Biochemist: How does a small binder grip a site where a helix meets a sheet, with greasy side chains to cover, backbone groups that need hydrogen bonds, and charges around the rim? That is the problem posed by this DUF3168 domain-containing protein from Hyphomicrobiales.

The target sequence is: MSASPVIALRKAIRAALLADAALVSALGGSKIFDEAPRTAEPPYATFAETQMRDWSADRSHGAEQFITLAVVSTQRGLSAALGVAQQIVVLLDEAPLALEGHALIDLRFVSLETKRDDKGRFARVALRFRAATEYL

The starting minibinder, 64 residues long, is: GLTPAEREQAEIEEQVRAVVERIRRGGLSAESREAYLQFLRALMEEPDPVDERLREAAERALRQ

Co-folded model of the target and the binder:
Amino acid sequence: MSASPVIALRKAIRAALLADAALVSALGGSKIFDEAPRTAEPPYATFAETQMRDWSADRSHGAEQFITLAVVSTQRGLSAALGVAQQIVVLLDEAPLALEGHALIDLRFVSLETKRDDKGRFARVALRFRAATEYL
Amino acid sequence: GLTPAEREQAEIEEQVRAVVERIRRGGLSAESREAYLQFLRALMEEPDPVDERLREAAERALRQ
Repeated sequence: MSASPVIALRKAIRAALLADAALVSALGGSKIFDEAPRTAEPPYATFAETQMRDWSADRSHGAEQFITLAVVSTQRGLSAALGVAQQIVVLLDEAPLALEGHALIDLRFVSLETKRDDKGRFARVALRFRAATEYL
Repeated sequence: GLTPAEREQAEIEEQVRAVVERIRRGGLSAESREAYLQFLRALMEEPDPVDERLREAAERALRQ
């Protein structure tokens, strides 16, 4: 039984990111969460919103998803969060990830959004990726 | 070697260089190109100056 393309993509992304020693070192551990524990120490990354819709082209059927990864930091300004975010973009943009039950046709970095606390103690960088997959 | 401030500055400059180079290499959809430009804007808003030639290249990329 194959997982949904949402689950398959998330699993592949988590595996790819956690396999990168430089990123794990920058995070201070295996801190890629579905939902950040209350005790999580920044910096860390979380999966945020996901949207999916059908994608069809001629004789093929698949899904298009937008998946957001957010990097949270409590360090000076945005620089720590942007450093981690850049490593994530390098690892994921156009990455040829293997998904369980789906072919990954394309994975692209498609938007960035930043947020900072007025008091400068919190920074969040949200990275949005578009994925096109085909059912196997 | 480098002080903490100098190390941070060097990291920011390397980040800017990498993003500018990715934009210059091309092959990006309009959506992805805009995403890299957004990333570049965020990096350039940090308070420390980057090397002047790198700043000019970044500004050119942002103007398109």

Structural biologist: The structures and binding effects are all computed estimates that experiments would have to confirm. The binder meets the site mainly through its first two helices.

Biochemist: The first trial is A35S, in helix 2. What happens?

Structural biologist: Computed binding goes down sharply. The binder's Ala35 rests against the target strand at Phe109, Val110 and Ser111, whereas the serine variant has no reliable placement. Serine is scarcely bigger, so the likely cost is burying a hydroxyl without a partner.

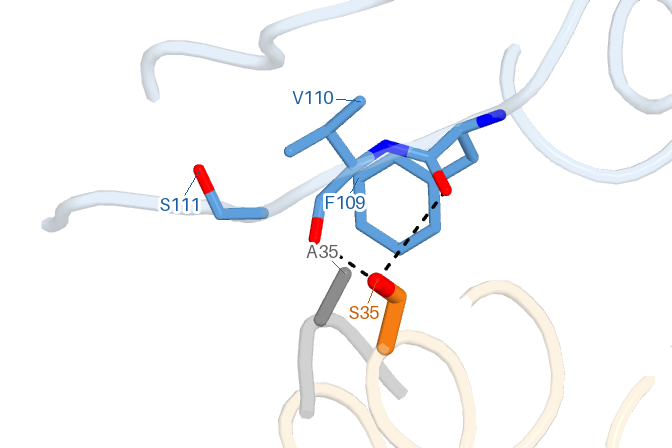
A35S is shown with the old side chain in gray, the new one in orange, and target Phe109, Val110 and Ser111 in blue. These views use one predicted model apiece and draw its polar contacts as dashes; the text counts only contacts that most of the models share.

Biochemist: What about E31G with A35M, both in helix 2?

Structural biologist: The pair is far inferior by the score. Glycine gives up Glu31's contact with target Val110, and Met35 lies against target Val89 and Phe109. The binder shifts, and its Gln15 loses contacts with target Leu82 and Gln86. Methionine may be too bulky, or glycine may loosen the helix; this trial cannot separate them.

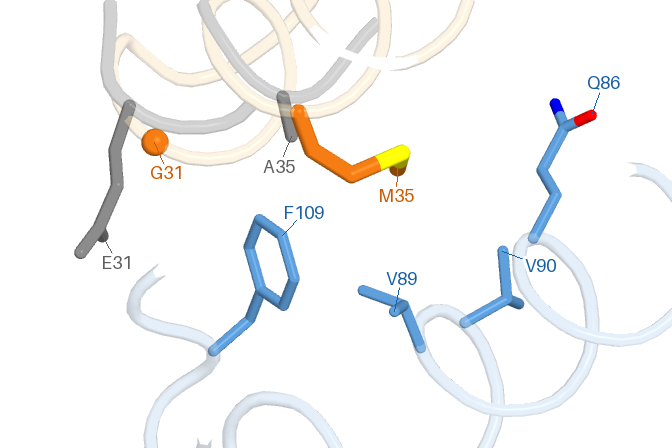
A35M and E31G appear with target Gln86, Val89, Val90 and Phe109, the old binder laid onto the new pose.

Biochemist: And F39N, further along that helix?

Structural biologist: It is predicted to be very harmful. The binder's Phe39 bridges the target's helix and sheet, touching Leu82, Ala85, Gln86, Phe109 and Leu112. With asparagine, no dependable complex emerges. A short polar amide probably cannot fill the space that a ring occupies.

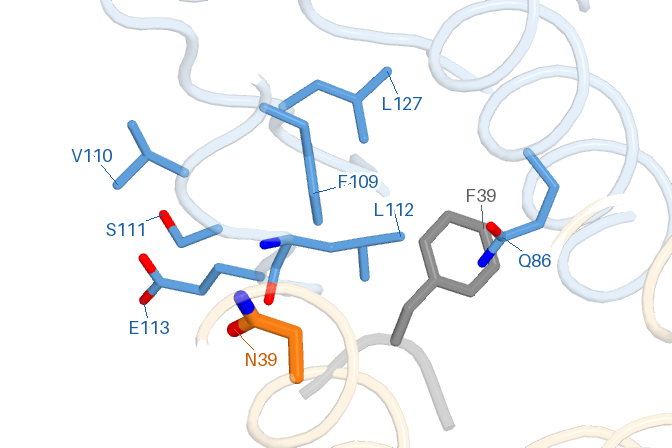
F39N is shown with target Gln86, Phe109, Val110, Ser111, Leu112, Glu113 and Leu127.

Biochemist: What does V19I do in helix 1?

Structural biologist: Predicted binding is essentially unchanged, so the starting design remains the current lead. Both valine and isoleucine only graze target Gln86. The binder's Glu46 gains a contact with target Leu78, without evident benefit.

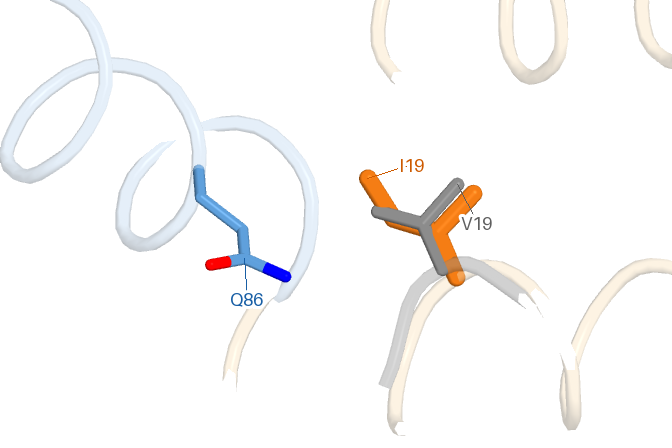
V19I is shown beside target Gln86.

Biochemist: Suppose we combine A18L in helix 1 with S32D in helix 2?

Structural biologist: Predicted binding is greatly reduced. In the current lead, Ala18 brushes target Gln86, and Ser32 hydrogen-bonds to the backbone of target Phe109. The variant cannot be placed with confidence, and either edit could be responsible.

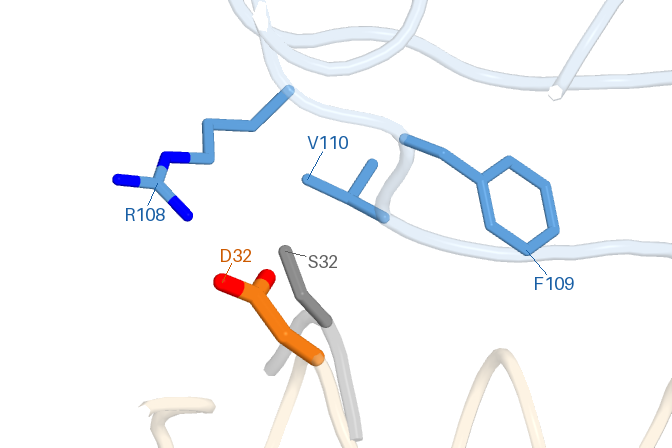
The S32D edit of this pair appears with target Arg108, Phe109 and Val110.

Biochemist: And S32D alone?

Structural biologist: It too is far inferior by the score. The binding geometry again becomes uncertain, so aspartate suffices for the loss, and the effect of A18L stays unknown. Serine can donate a hydrogen bond to the target's backbone. Aspartate normally cannot, and its charge may be costly so close to the strand.

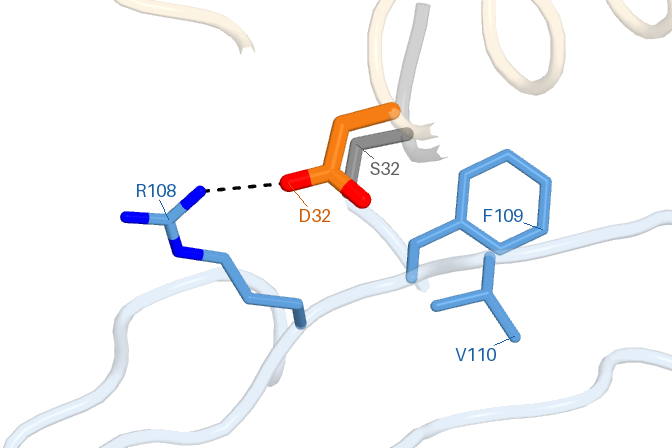
S32D alone is shown with target Arg108, Phe109 and Val110.

Biochemist: How do A42G and L43Y fare, late in helix 2?

Structural biologist: Together they are predicted to be very harmful. The binder's Ala42 and Leu43 both cover target Leu82, and the variant has no trustworthy pose. Glycine removes a methyl group and favors helices less, while tyrosine adds bulk and a hydroxyl. Either could spoil the fit.

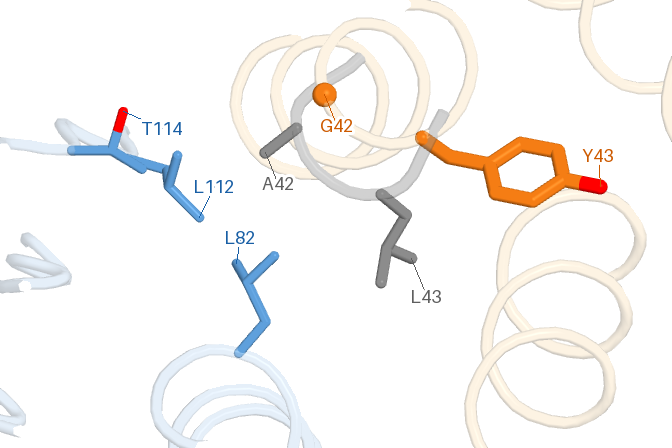
A42G and L43Y, laid onto the earlier design's pose, appear with target Leu82, Leu112 and Thr114.

Biochemist: What if V19I is paired with A42L?

Structural biologist: That is predicted to be harmless, but brings no gain and is not kept. The binder's Ile19 now rests on target Gln86, and Leu42 reaches beyond target Leu82 to Leu112 and Thr114. There seems to be room at position 42, though extra contact need not improve a design.

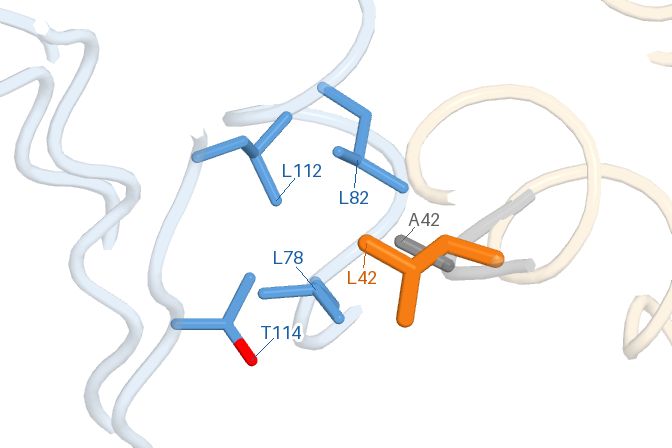
A42L is shown with target Leu78, Leu82, Leu112 and Thr114.

Biochemist: What comes of L43E?

Structural biologist: Computed binding goes down steeply. The binder's Leu43 lies on target Leu82, and with glutamate no convincing complex forms. A carboxylate there would presumably shed water and get nothing back from a hydrocarbon neighbor.

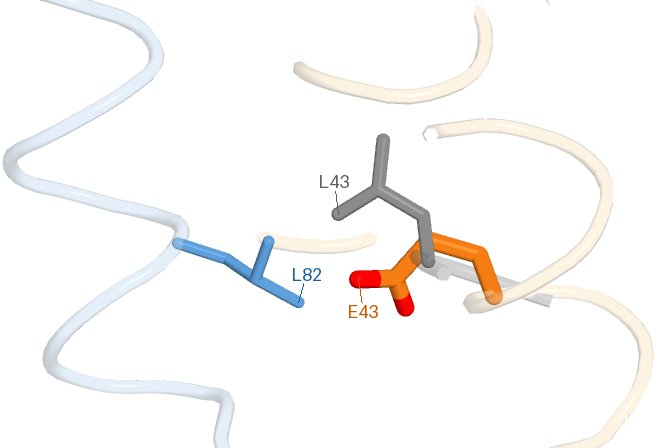
L43E, laid onto the earlier design's pose, is shown beside target Leu82.

Biochemist: And D48I, in the loop after helix 2?

Structural biologist: Predicted binding is improved, and this becomes the current lead. The binder's Asp48 has no consistent target contact, and Ile48 only skims target Ser79. Nearby, the binder's Glu46 gains packing on target Leu78 and a hydrogen bond to the Ser79 backbone, while its Gln15 loses backbone-mediated hydrogen bonds with target Leu82 and Gln86. The benefit may be indirect, through how the loop settles.

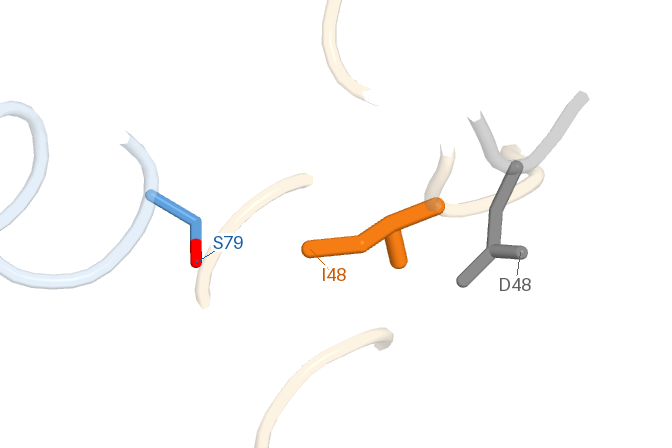
D48I is shown beside target Ser79.

Biochemist: With Ile48 carried forward, what does F39H do?

Structural biologist: It is far inferior to the current lead by the score. The binder's Phe39 nestles among target Leu82, Ala85, Gln86, Val89, Phe109 and Leu112, while the histidine variant finds no secure position. In this sequence, a smaller, more polar ring apparently cannot hold the interface together.

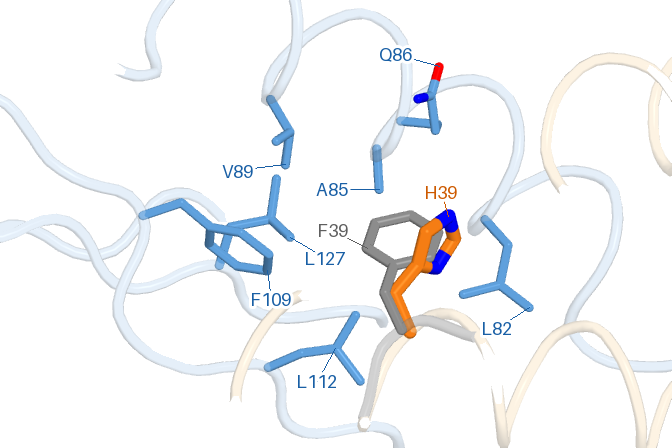
F39H, laid onto the earlier design's pose, appears with target Leu82, Ala85, Gln86, Val89, Phe109, Leu112 and Leu127.

Biochemist: How about Y36V, a helical turn earlier?

Structural biologist: Predicted binding is much reduced. The binder's Tyr36 lies against target Val89, Asp93 and Phe109, and hydrogen-bonds to Asp93. Valine merely brushes target Gln86 and Val90. The binder shifts, losing the salt bridge from its Arg22 to target Glu94, along with contacts to target Val110 and Leu112. Valine seems to lack both the reach and the polar tip for this spot.

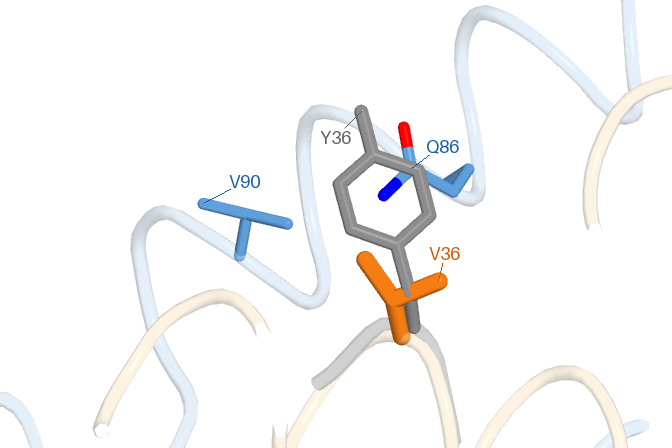
Y36V appears with target Gln86 and Val90, the old binder laid onto the new pose.

Biochemist: What about I12H with Q15A, in helix 1?

Structural biologist: Computed binding goes up, and both edits join D48I in the current lead. Neither isoleucine nor histidine at position 12 touches the target steadily. Ala15 rests on target Gln86, as Gln15 does, and the binder's Ala18 now settles there too. A smaller, helix-favoring residue may let helix 1 sit closer, but neither edit can be credited alone.

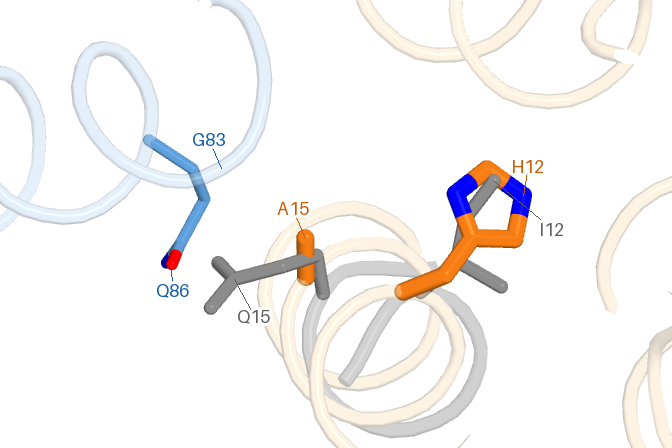
Q15A and I12H are shown with target Gly83 and Gln86.

Biochemist: And Y36E together with F39Y?

Structural biologist: The combination is predicted to be very harmful. The binder's Tyr36 and Phe39 both cover target Val89 and Phe109, and the variant has no credible docking arrangement. Glutamate could repel target Asp93, and the new tyrosine could push a hydroxyl into a greasy pocket. Their separate costs are unknown.

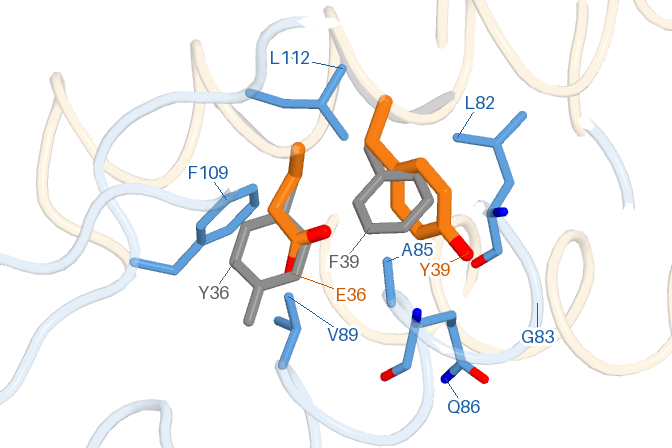
F39Y and Y36E, laid onto the earlier design's pose, appear with target Leu82, Gly83, Ala85, Gln86, Val89, Phe109 and Leu112.

Biochemist: What does F39H do in the current lead?

Structural biologist: Here predicted binding is about unchanged, and phenylalanine stays. The binder's His39 keeps the packing on target Ala85, Gln86 and Leu112, gives up Val89 and Phe109, and hydrogen-bonds to the Leu82 backbone. Its His12 gains a hydrogen bond to target Ser79 as its Glu46 loses one, and contacts with target Arg76 drop away. Since the same edit is so costly without I12H and Q15A, that pair appears to make the interface more tolerant.

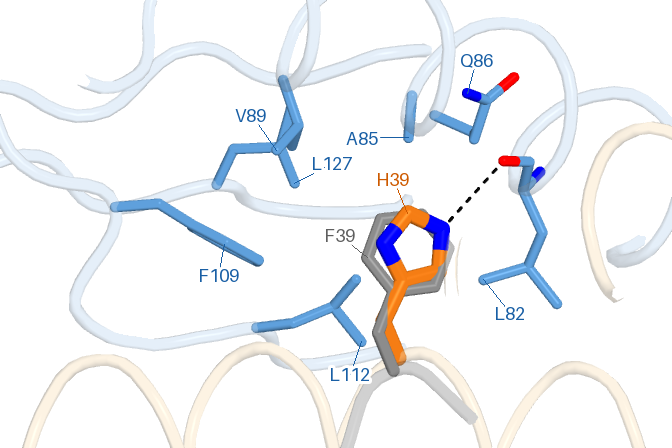
F39H is shown with target Leu82, Ala85, Gln86, Val89, Phe109, Leu112 and Leu127.

Biochemist: How does A15E with A35I fare?

Structural biologist: It is far inferior by the score. Binder position 15 moves from target Gln86 to Ser79 and Ala80, and position 35 trades target Val110 and Ser111 for Val89 and Asp93. The displaced binder gains contacts around target Arg76 and Ser79, but loses its salt bridges to Arg76 and Glu94. Either larger side chain may be prying it out of place.

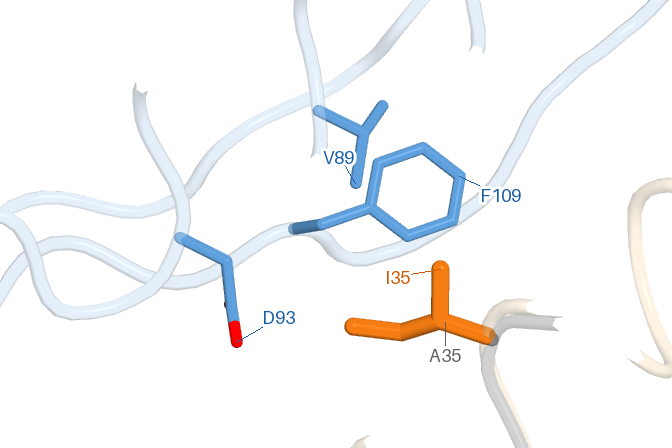
A35I appears with target Val89, Asp93 and Phe109, the old binder laid onto the new pose.

Biochemist: Which design comes out best overall?

Structural biologist: The one carrying I12H, Q15A and D48I, whose predicted binding is greatly improved over the start, with a confidently modelled interface.

Its sequence is: GLTPAEREQAEHEEAVRAVVERIRRGGLSAESREAYLQFLRALMEEPIPVDERLREAAERALRQ

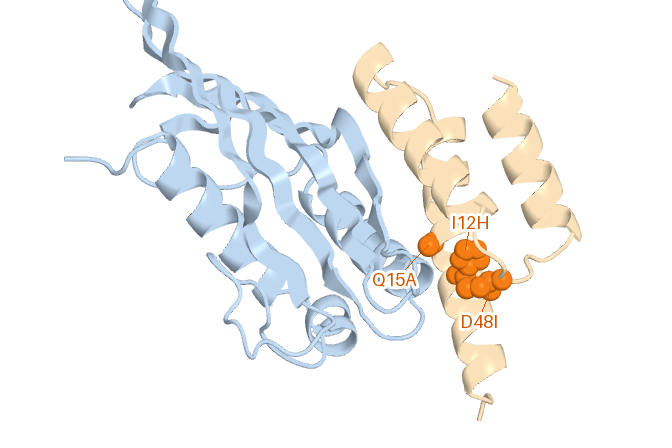
The whole final complex shows the target in pale blue and the binder in pale orange, with side chains that differ from the start as orange spheres.

Biochemist: So what does this target want from a binder?

Structural biologist: The predictions favor a largely nonpolar helix face laid between the target's helix and sheet. On the binder, that means phenylalanine at 39 to fill the central pocket, tyrosine at 36 to combine packing with a hydrogen bond to target Asp93, and leucine at 43 over target Leu82. Against the strand, they favor small residues: alanine at 35, and serine at 32 to bond with the backbone. Position 42 accepts alanine or leucine.

Around the rim, the best design pairs its Glu11, Arg22 and Glu46 with target Arg76, Glu94 and Arg116, respectively, although no trial edits those positions. The predictions also favor isoleucine over aspartate at 48, and His12 together with Ala15.

They argue against acids at 32 or 43, serine at 35, valine at 36 and asparagine at 39. Bulk at 35 is suspect, though it appears only in paired edits, and histidine at 39 is tolerated only in the design that also carries His12 and Ala15.